User: The target is the organic solvent tolerance-like N-terminal domain-containing protein from Thermodesulfobacteriota.

Target sequence: MLKKGFLVMAFVFWCSLALAKEPISIKADHMEVLEKENKVIFTGHVVAKKKDFTIFADKLVVFYQLINGKREVKKIEATGKVKIKRGELLAHSEKASYFRDKDILILEGSPVIWQGDNTVKGSRITFYLSEERYVAESDPSERAEAILFTE

Starting minibinder: DNRFILEVAEASSDDDEEVFRFRVRINGGEEVNYTLDELRAALKQAVANAESPDELADAKQANRGLAQLVWLIGEAAQVEVSQAELEAIARQ

Predicted structure:
């Protein structure tokens, strides 16, 4: 069972998002800016799209912080029937969290990823975007499961 | 009892011209697509036209909200927006 192709695809996916100017659109039933709480909240049929990357959720919250008087994204949290699509990658979960300082993406709430013919399930899936790897975890009542095809 | 309400349904950037666009509804009216410059002009006018302290506060808050959205869209699109420009929007 060879994992190199899967890791390379994951790395290319995330590096492309980080490095290029790309148009973005965000749609929601309601957008709210909570200046005092350093949040921007999107609720209701949320669709965020950047190039071929699309995320769907019931709610998406951007948490930011001020460092030296400048705004920086701290965390982005999508909740409620989360669906992520890019190319052949499709992911479903109840929650997705991106942490800017560690450059990691965490899927929780019965996460499932489909990529080509591969399926990954767990109770929590962590993508370490800068390290080109992921970890699928389970709790005692649920088993991590992968269905992999060899070339 | 006059209040100013800005409802944003979509915020986006253009990939070829680095133009920010917003689809909004003002005071329950029709949804209108604005460029950043057009929406800034509309919100500046809302401040100038405010007839009560509550309406004025609402219009100023909408300008601050616009600055936050411009920052967020710029960060996501990797389009540089200076802090001076963001402050200019927020303080209209």

Expert: All structures and outcomes here are computed predictions, untested by experiment.

User: Is the L72P, A77T variant predicted to enhance binding?

Expert: No, it sharply reduces predicted binding. In the starting design, the binder's second helix rests Leu72 against target Val40, Phe42 and Val62, while Ala77 makes a backbone hydrogen bond with target Glu22. The variant has no reliable placement. Proline probably disrupts both the helix and its hydrophobic packing, though threonine may share the blame.

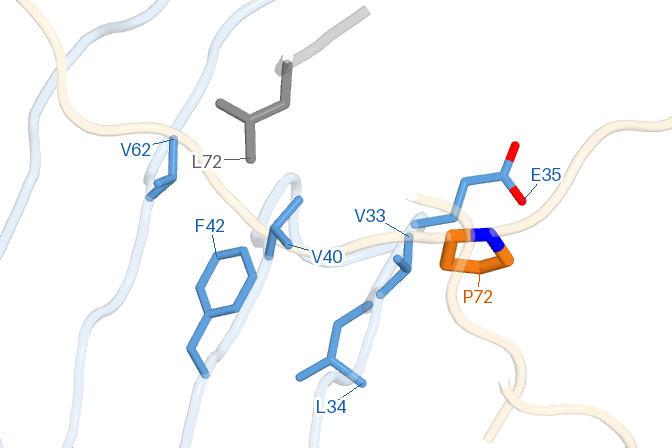
L72P overlaid on the earlier pose, with the old side chain gray, the new one orange and target residues, including Val40, Phe42 and Val62, blue. Throughout, dashed lines are the polar contacts of just the one model drawn; some don't hold up in repeat predictions, and the text doesn't count them.

User: Claim: Q68I is a better predicted binder than the running best. Agree or disagree?

Expert: Disagree; it is predicted to bind far worse. Binder Gln68, in the second helix, touches target Val33 and hydrogen-bonds to target Tyr64 and Arg71. Isoleucine's side chain cannot form those bonds, and no dependable complex emerges, so the starting design may rely on them.

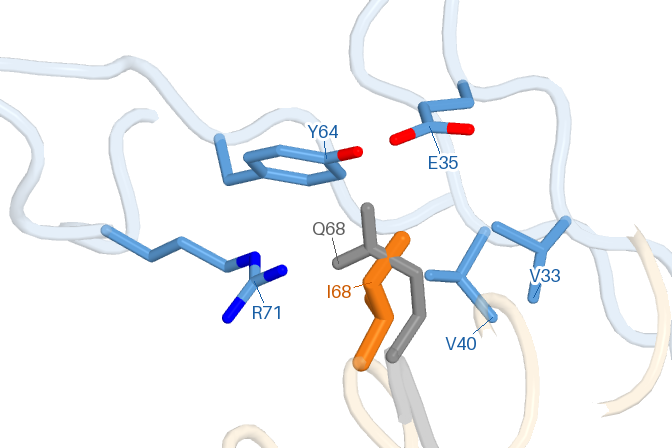
Q68I beside target Val33, Tyr64 and Arg71.

User: Does S13W with Q83T represent an improvement?

Expert: No, a large predicted regression. Ser13, in the binder's first strand, pairs backbone to backbone with target Ile24 and adds a hydrogen bond from its hydroxyl. Binder Gln83, in the third helix, only grazes target Gly69. Losing the hydroxyl could matter here, but the variant's placement is uncertain and the two effects cannot be separated.

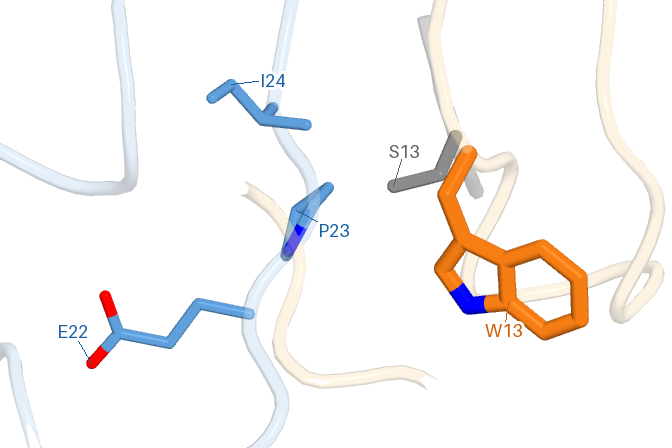
S13W overlaid on the earlier pose, near target Glu22, Pro23 and Ile24.

User: Is R23E expected to enhance binding?

Expert: No, expected binding falls steeply. Arg23, in the binder's second strand, merely brushes target Lys27, yet the glutamate variant cannot be placed with confidence. A negative charge might seem to suit a nearby lysine, so the contacts do not explain this result.

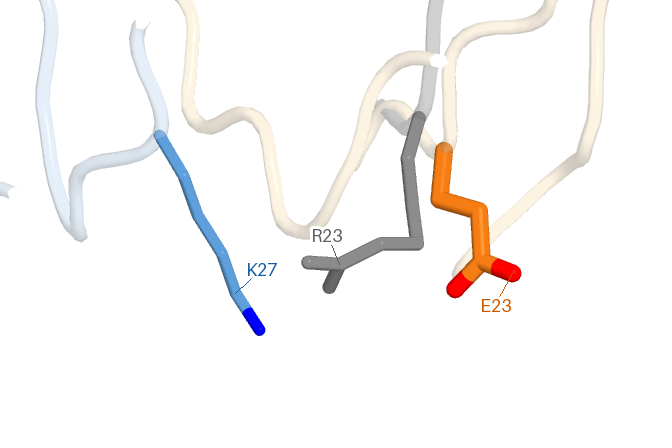
R23E near target Lys27.

User: Claim: S13Q beats the running best. Agree or disagree?

Expert: Disagree; modelled binding is far worse, with no settled pose. Glutamine can form hydrogen bonds, but is probably too long to reproduce the short link from binder Ser13 to the backbone of target Ile24, which this design appears to lean on.

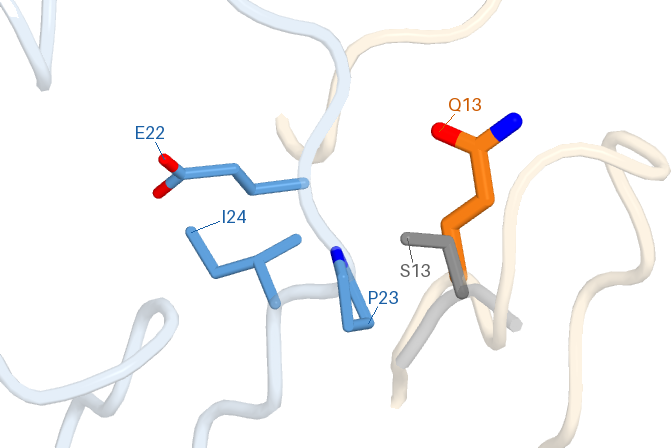
S13Q superimposed on the earlier pose, beside target Glu22, Pro23 and Ile24.

User: Is Q68W with A77V an improvement?

Expert: No, a severe predicted regression, leaving no trustworthy complex. Tryptophan removes the amide through which binder Gln68 bonds to target Tyr64 and Arg71. Valine, less suited to helices than alanine, could disturb binder Ala77's backbone bond to target Glu22. Either may contribute.

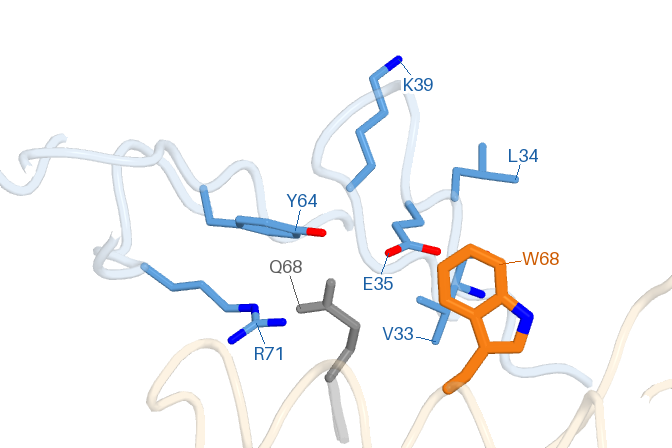
Q68W overlaid on the earlier pose, near target Val33, Glu35, Tyr64 and Arg71.

User: Does E18K with Q68Y enhance modelled binding?

Expert: No, modelled binding is greatly reduced. Glu18, in the binder's second strand, forms a salt bridge with target Lys21, so lysine would bring like charges together. Tyrosine meanwhile replaces binder Gln68's amide with a bulky ring. The variant lacks a reliable pose, and neither substitution can be singled out. The starting design remains the running best.

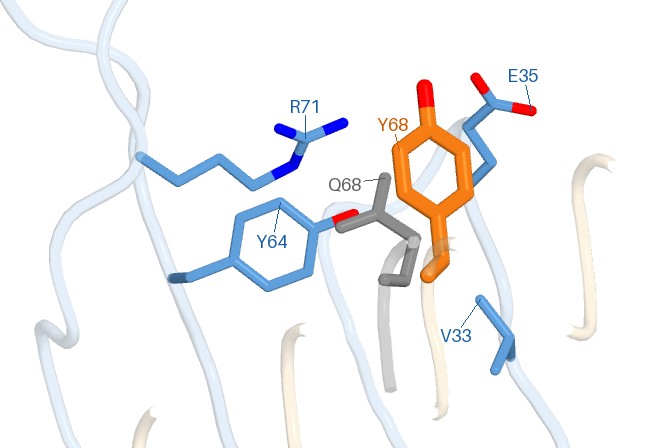
Q68Y laid onto the earlier pose, near target Val33, Glu35, Tyr64 and Arg71.

User: Claim: A76L is a better predicted binder than the running best. Agree or disagree?

Expert: Agree, it is predicted to bind far better. Like alanine, Leu76 in the binder's second helix contacts target Ile24 and hydrogen-bonds through its backbone to target Lys50. Its larger hydrophobic side chain probably fills the space beside Ile24 more fully.

Contacts also appear elsewhere: binder Ala77 meets target Ile24, binder Glu10 hydrogen-bonds to target Ser25, and binder Glu75 forms a salt bridge with target Arg100. A76L is carried forward in the new running best.

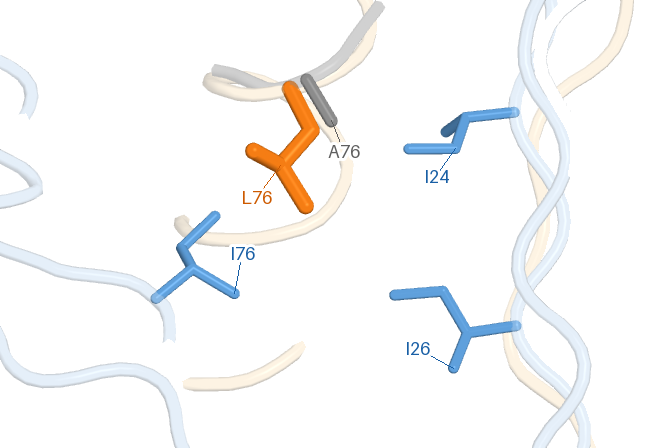
A76L among target Ile24, Ile26 and Ile76.

User: Does adding S13Y represent an improvement?

Expert: No; predicted binding is about the same. Binder Tyr13 keeps the backbone pairing with target Ile24 and trades serine's side-chain bond for contact with target Lys21. Binder Asp15 now touches target Glu22, while the salt bridge to target Arg100 disappears. Gains and losses may cancel, and Leu76 may make the serine dispensable. The running best keeps A76L alone.

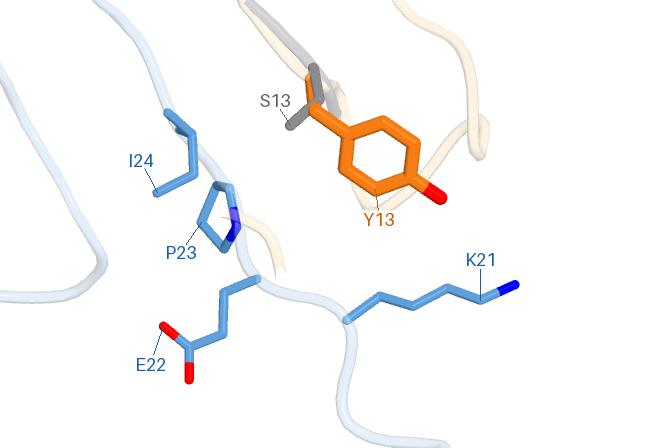
S13Y beside target Lys21, Glu22, Pro23 and Ile24.

User: Is A9K predicted to enhance binding?

Expert: No, it strongly reduces predicted binding. Ala9, in the binder's first strand, shares a backbone hydrogen bond with target Ala28. With lysine, no convincing arrangement emerges. The long, charged side chain may interfere with strand pairing, although a backbone contact alone does not show why.

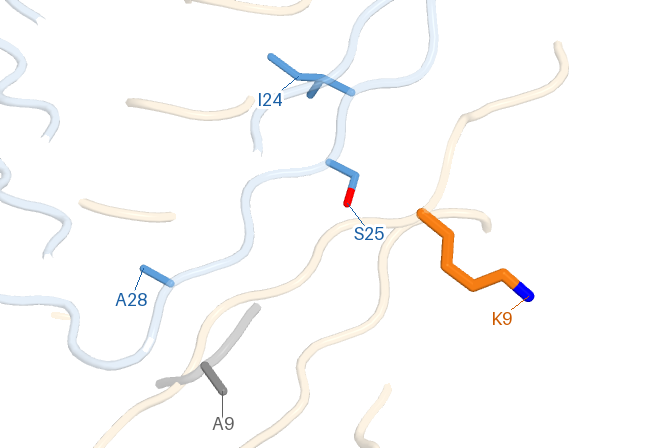
A9K overlaid on the earlier pose, with target Ile24, Ser25 and Ala28.

User: Claim: L69F with W71I outperforms the running best. Agree or disagree?

Expert: Disagree; computed binding is far worse, and the pose is uncertain. In the binder's second helix, Leu69 lies against target Val33, while Trp71 spreads across target Tyr64, Arg71, Glu72 and Val73. Phenylalanine may crowd the first site, and isoleucine probably cannot cover the second as a broad indole ring does. Their separate costs are unknown.

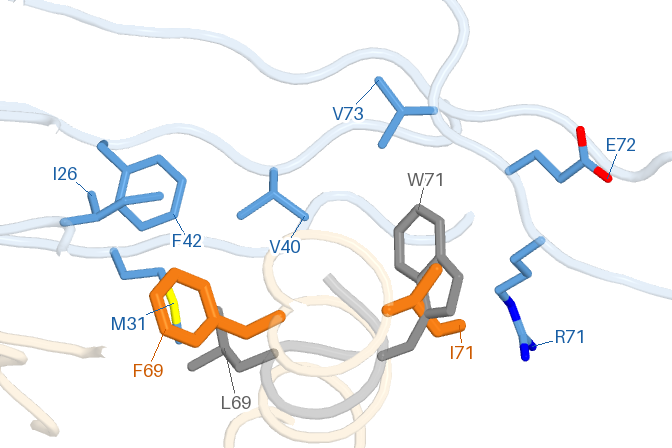
L69F and W71I with target residues including Met31, Phe42, Arg71 and Val73.

User: Is A9K with Q68I an improvement?

Expert: No, a large predicted regression. The binder shifts, and its Lys9 holds no consistent target contact. Binder Glu10 loses target Ser25 and Lys27, and binder Ala11 loses its backbone bond to target Ile26.

On the helix, binder Ile68 gives up glutamine's hydrogen bonds but sits against target Val33, Glu35, Tyr64 and Arg71, while binder Trp71 gains a bond to that arginine's backbone. The loosened strand, together with A9K's result alone, suggests lysine is the main problem.

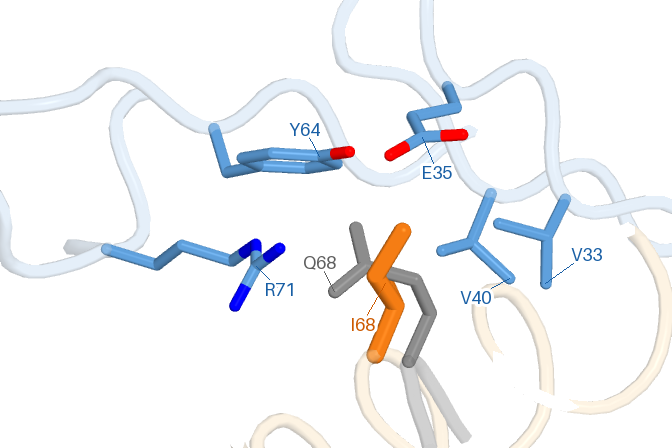
Q68I among target Val33, Glu35, Tyr64 and Arg71.

User: Does E75Q enhance predicted binding?

Expert: No, it reduces predicted binding. Glu75, in the binder's second helix, forms a salt bridge with target Arg100, whereas neutral glutamine only skims target Val73. Target Ile24 also loses its packing with binder Ile73 and Ala77 and its bond from binder Ser13's hydroxyl. Since S13Y loses the same salt bridge at no clear cost, this wider loosening may matter more. The running best is unchanged.

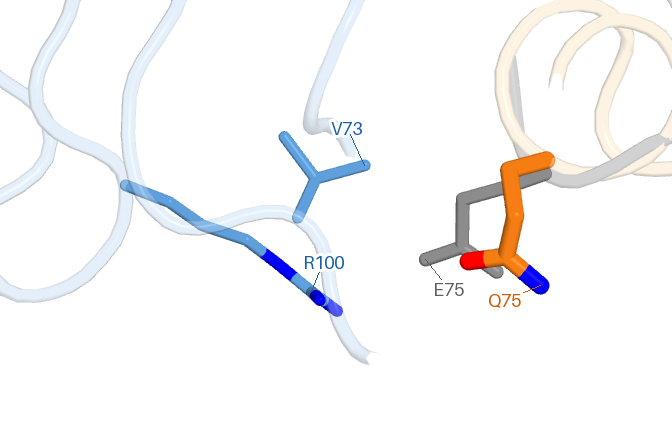
E75Q with target Val73 and Arg100.

User: Claim: E10S with A77R beats the running best. Agree or disagree?

Expert: Disagree; it is expected to bind far worse and has no dependable placement. Glu10, in the binder's first strand, bonds to target Ser25 and lies along target Lys27, which serine may be too short to reach. Arginine replaces the binder's small Ala77 with a large charged group beside hydrophobic target Ile24. Either change could be responsible.

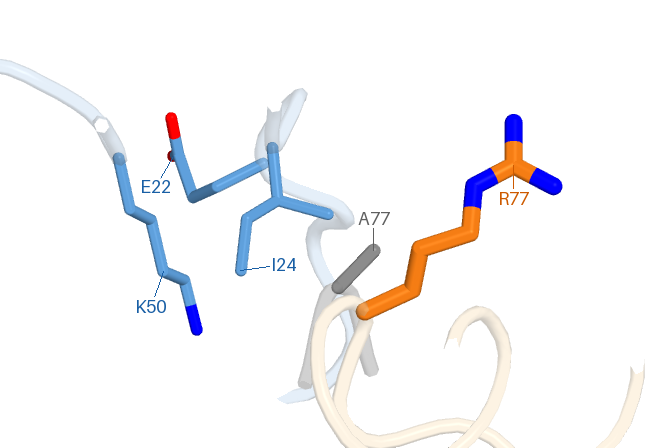
A77R superimposed on the earlier pose, near target Glu22, Ile24 and Lys50.

User: Does S13Y with Q68I represent an improvement?

Expert: Yes, a predicted improvement, and both substitutions are kept. Binder Tyr13 retains the backbone pairing with target Ile24. Binder Ile68 exchanges glutamine's hydrogen bonds for broader packing across target Val33, Glu35, Tyr64 and Arg71, plausibly against their nonpolar portions. Binder Trp71 gains a hydrogen bond to target Arg71's backbone, and binder Asp15 reaches target Glu22.

S13Y alone is about neutral, which points to Q68I or to the combination. Because Q68I fares so badly in the starting design, its benefit appears to depend on Leu76, Tyr13 or both.

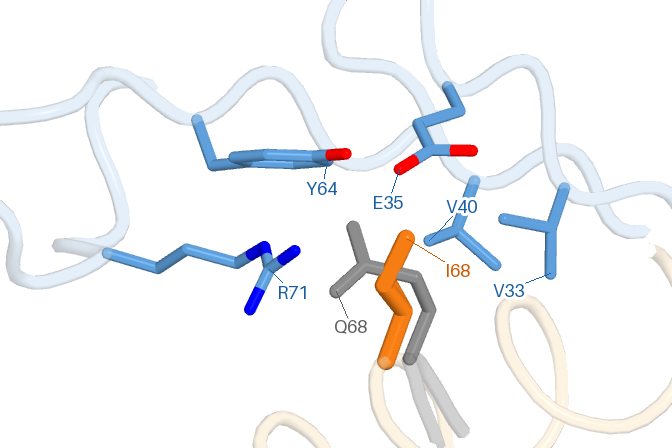
Q68I with target Val33, Glu35, Val40, Tyr64 and Arg71.

User: Which design is best overall?

Expert: The one carrying S13Y, Q68I and A76L. It is predicted to bind far better than the start, with a confidently modelled interface.

Final sequence: DNRFILEVAEASYDDDEEVFRFRVRINGGEEVNYTLDELRAALKQAVANAESPDELADAKQANRGLAILVWLIGELAQVEVSQAELEAIARQ

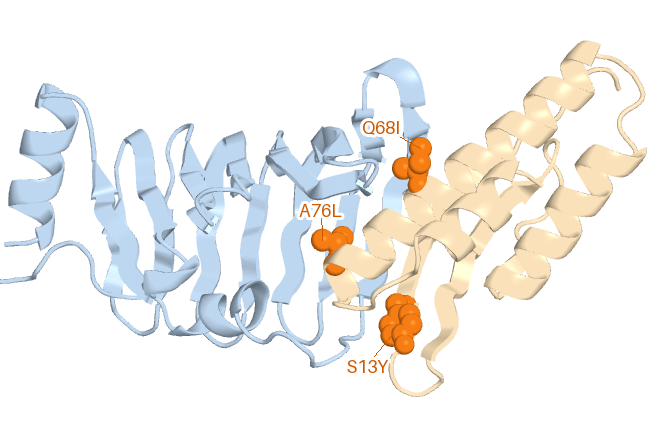
The final complex, with the target pale blue, the binder pale orange and the S13Y, Q68I and A76L side chains as orange spheres.

User: What does this target want from a binder?

Expert: The predictions favor a paired strand alongside a hydrophobic helix face. Binder positions 9, 11 and 13 form backbone bonds with target Ala28, Ile26 and Ile24. Alanine suits position 9, and position 13 accepts serine or tyrosine when Leu76 is present.

On the binder's helix, they favor Leu76 against target Ile24, the clearest single gain, along with aliphatic Leu69, Leu72 and Ile73, aromatic Trp71 and small Ala77. Isoleucine at 68 is favored in the company of Tyr13 and Leu76, whereas glutamine does better in the starting design. Binder Glu18 and Arg64 supply charges complementary to target Lys21 and Glu35.

The predictions argue against A9K, R23E and E75Q, and against S13Q in the starting design. Proline at binder position 72, a smaller residue at 71 and larger ones at 77 also look risky, though each appears only alongside another substitution.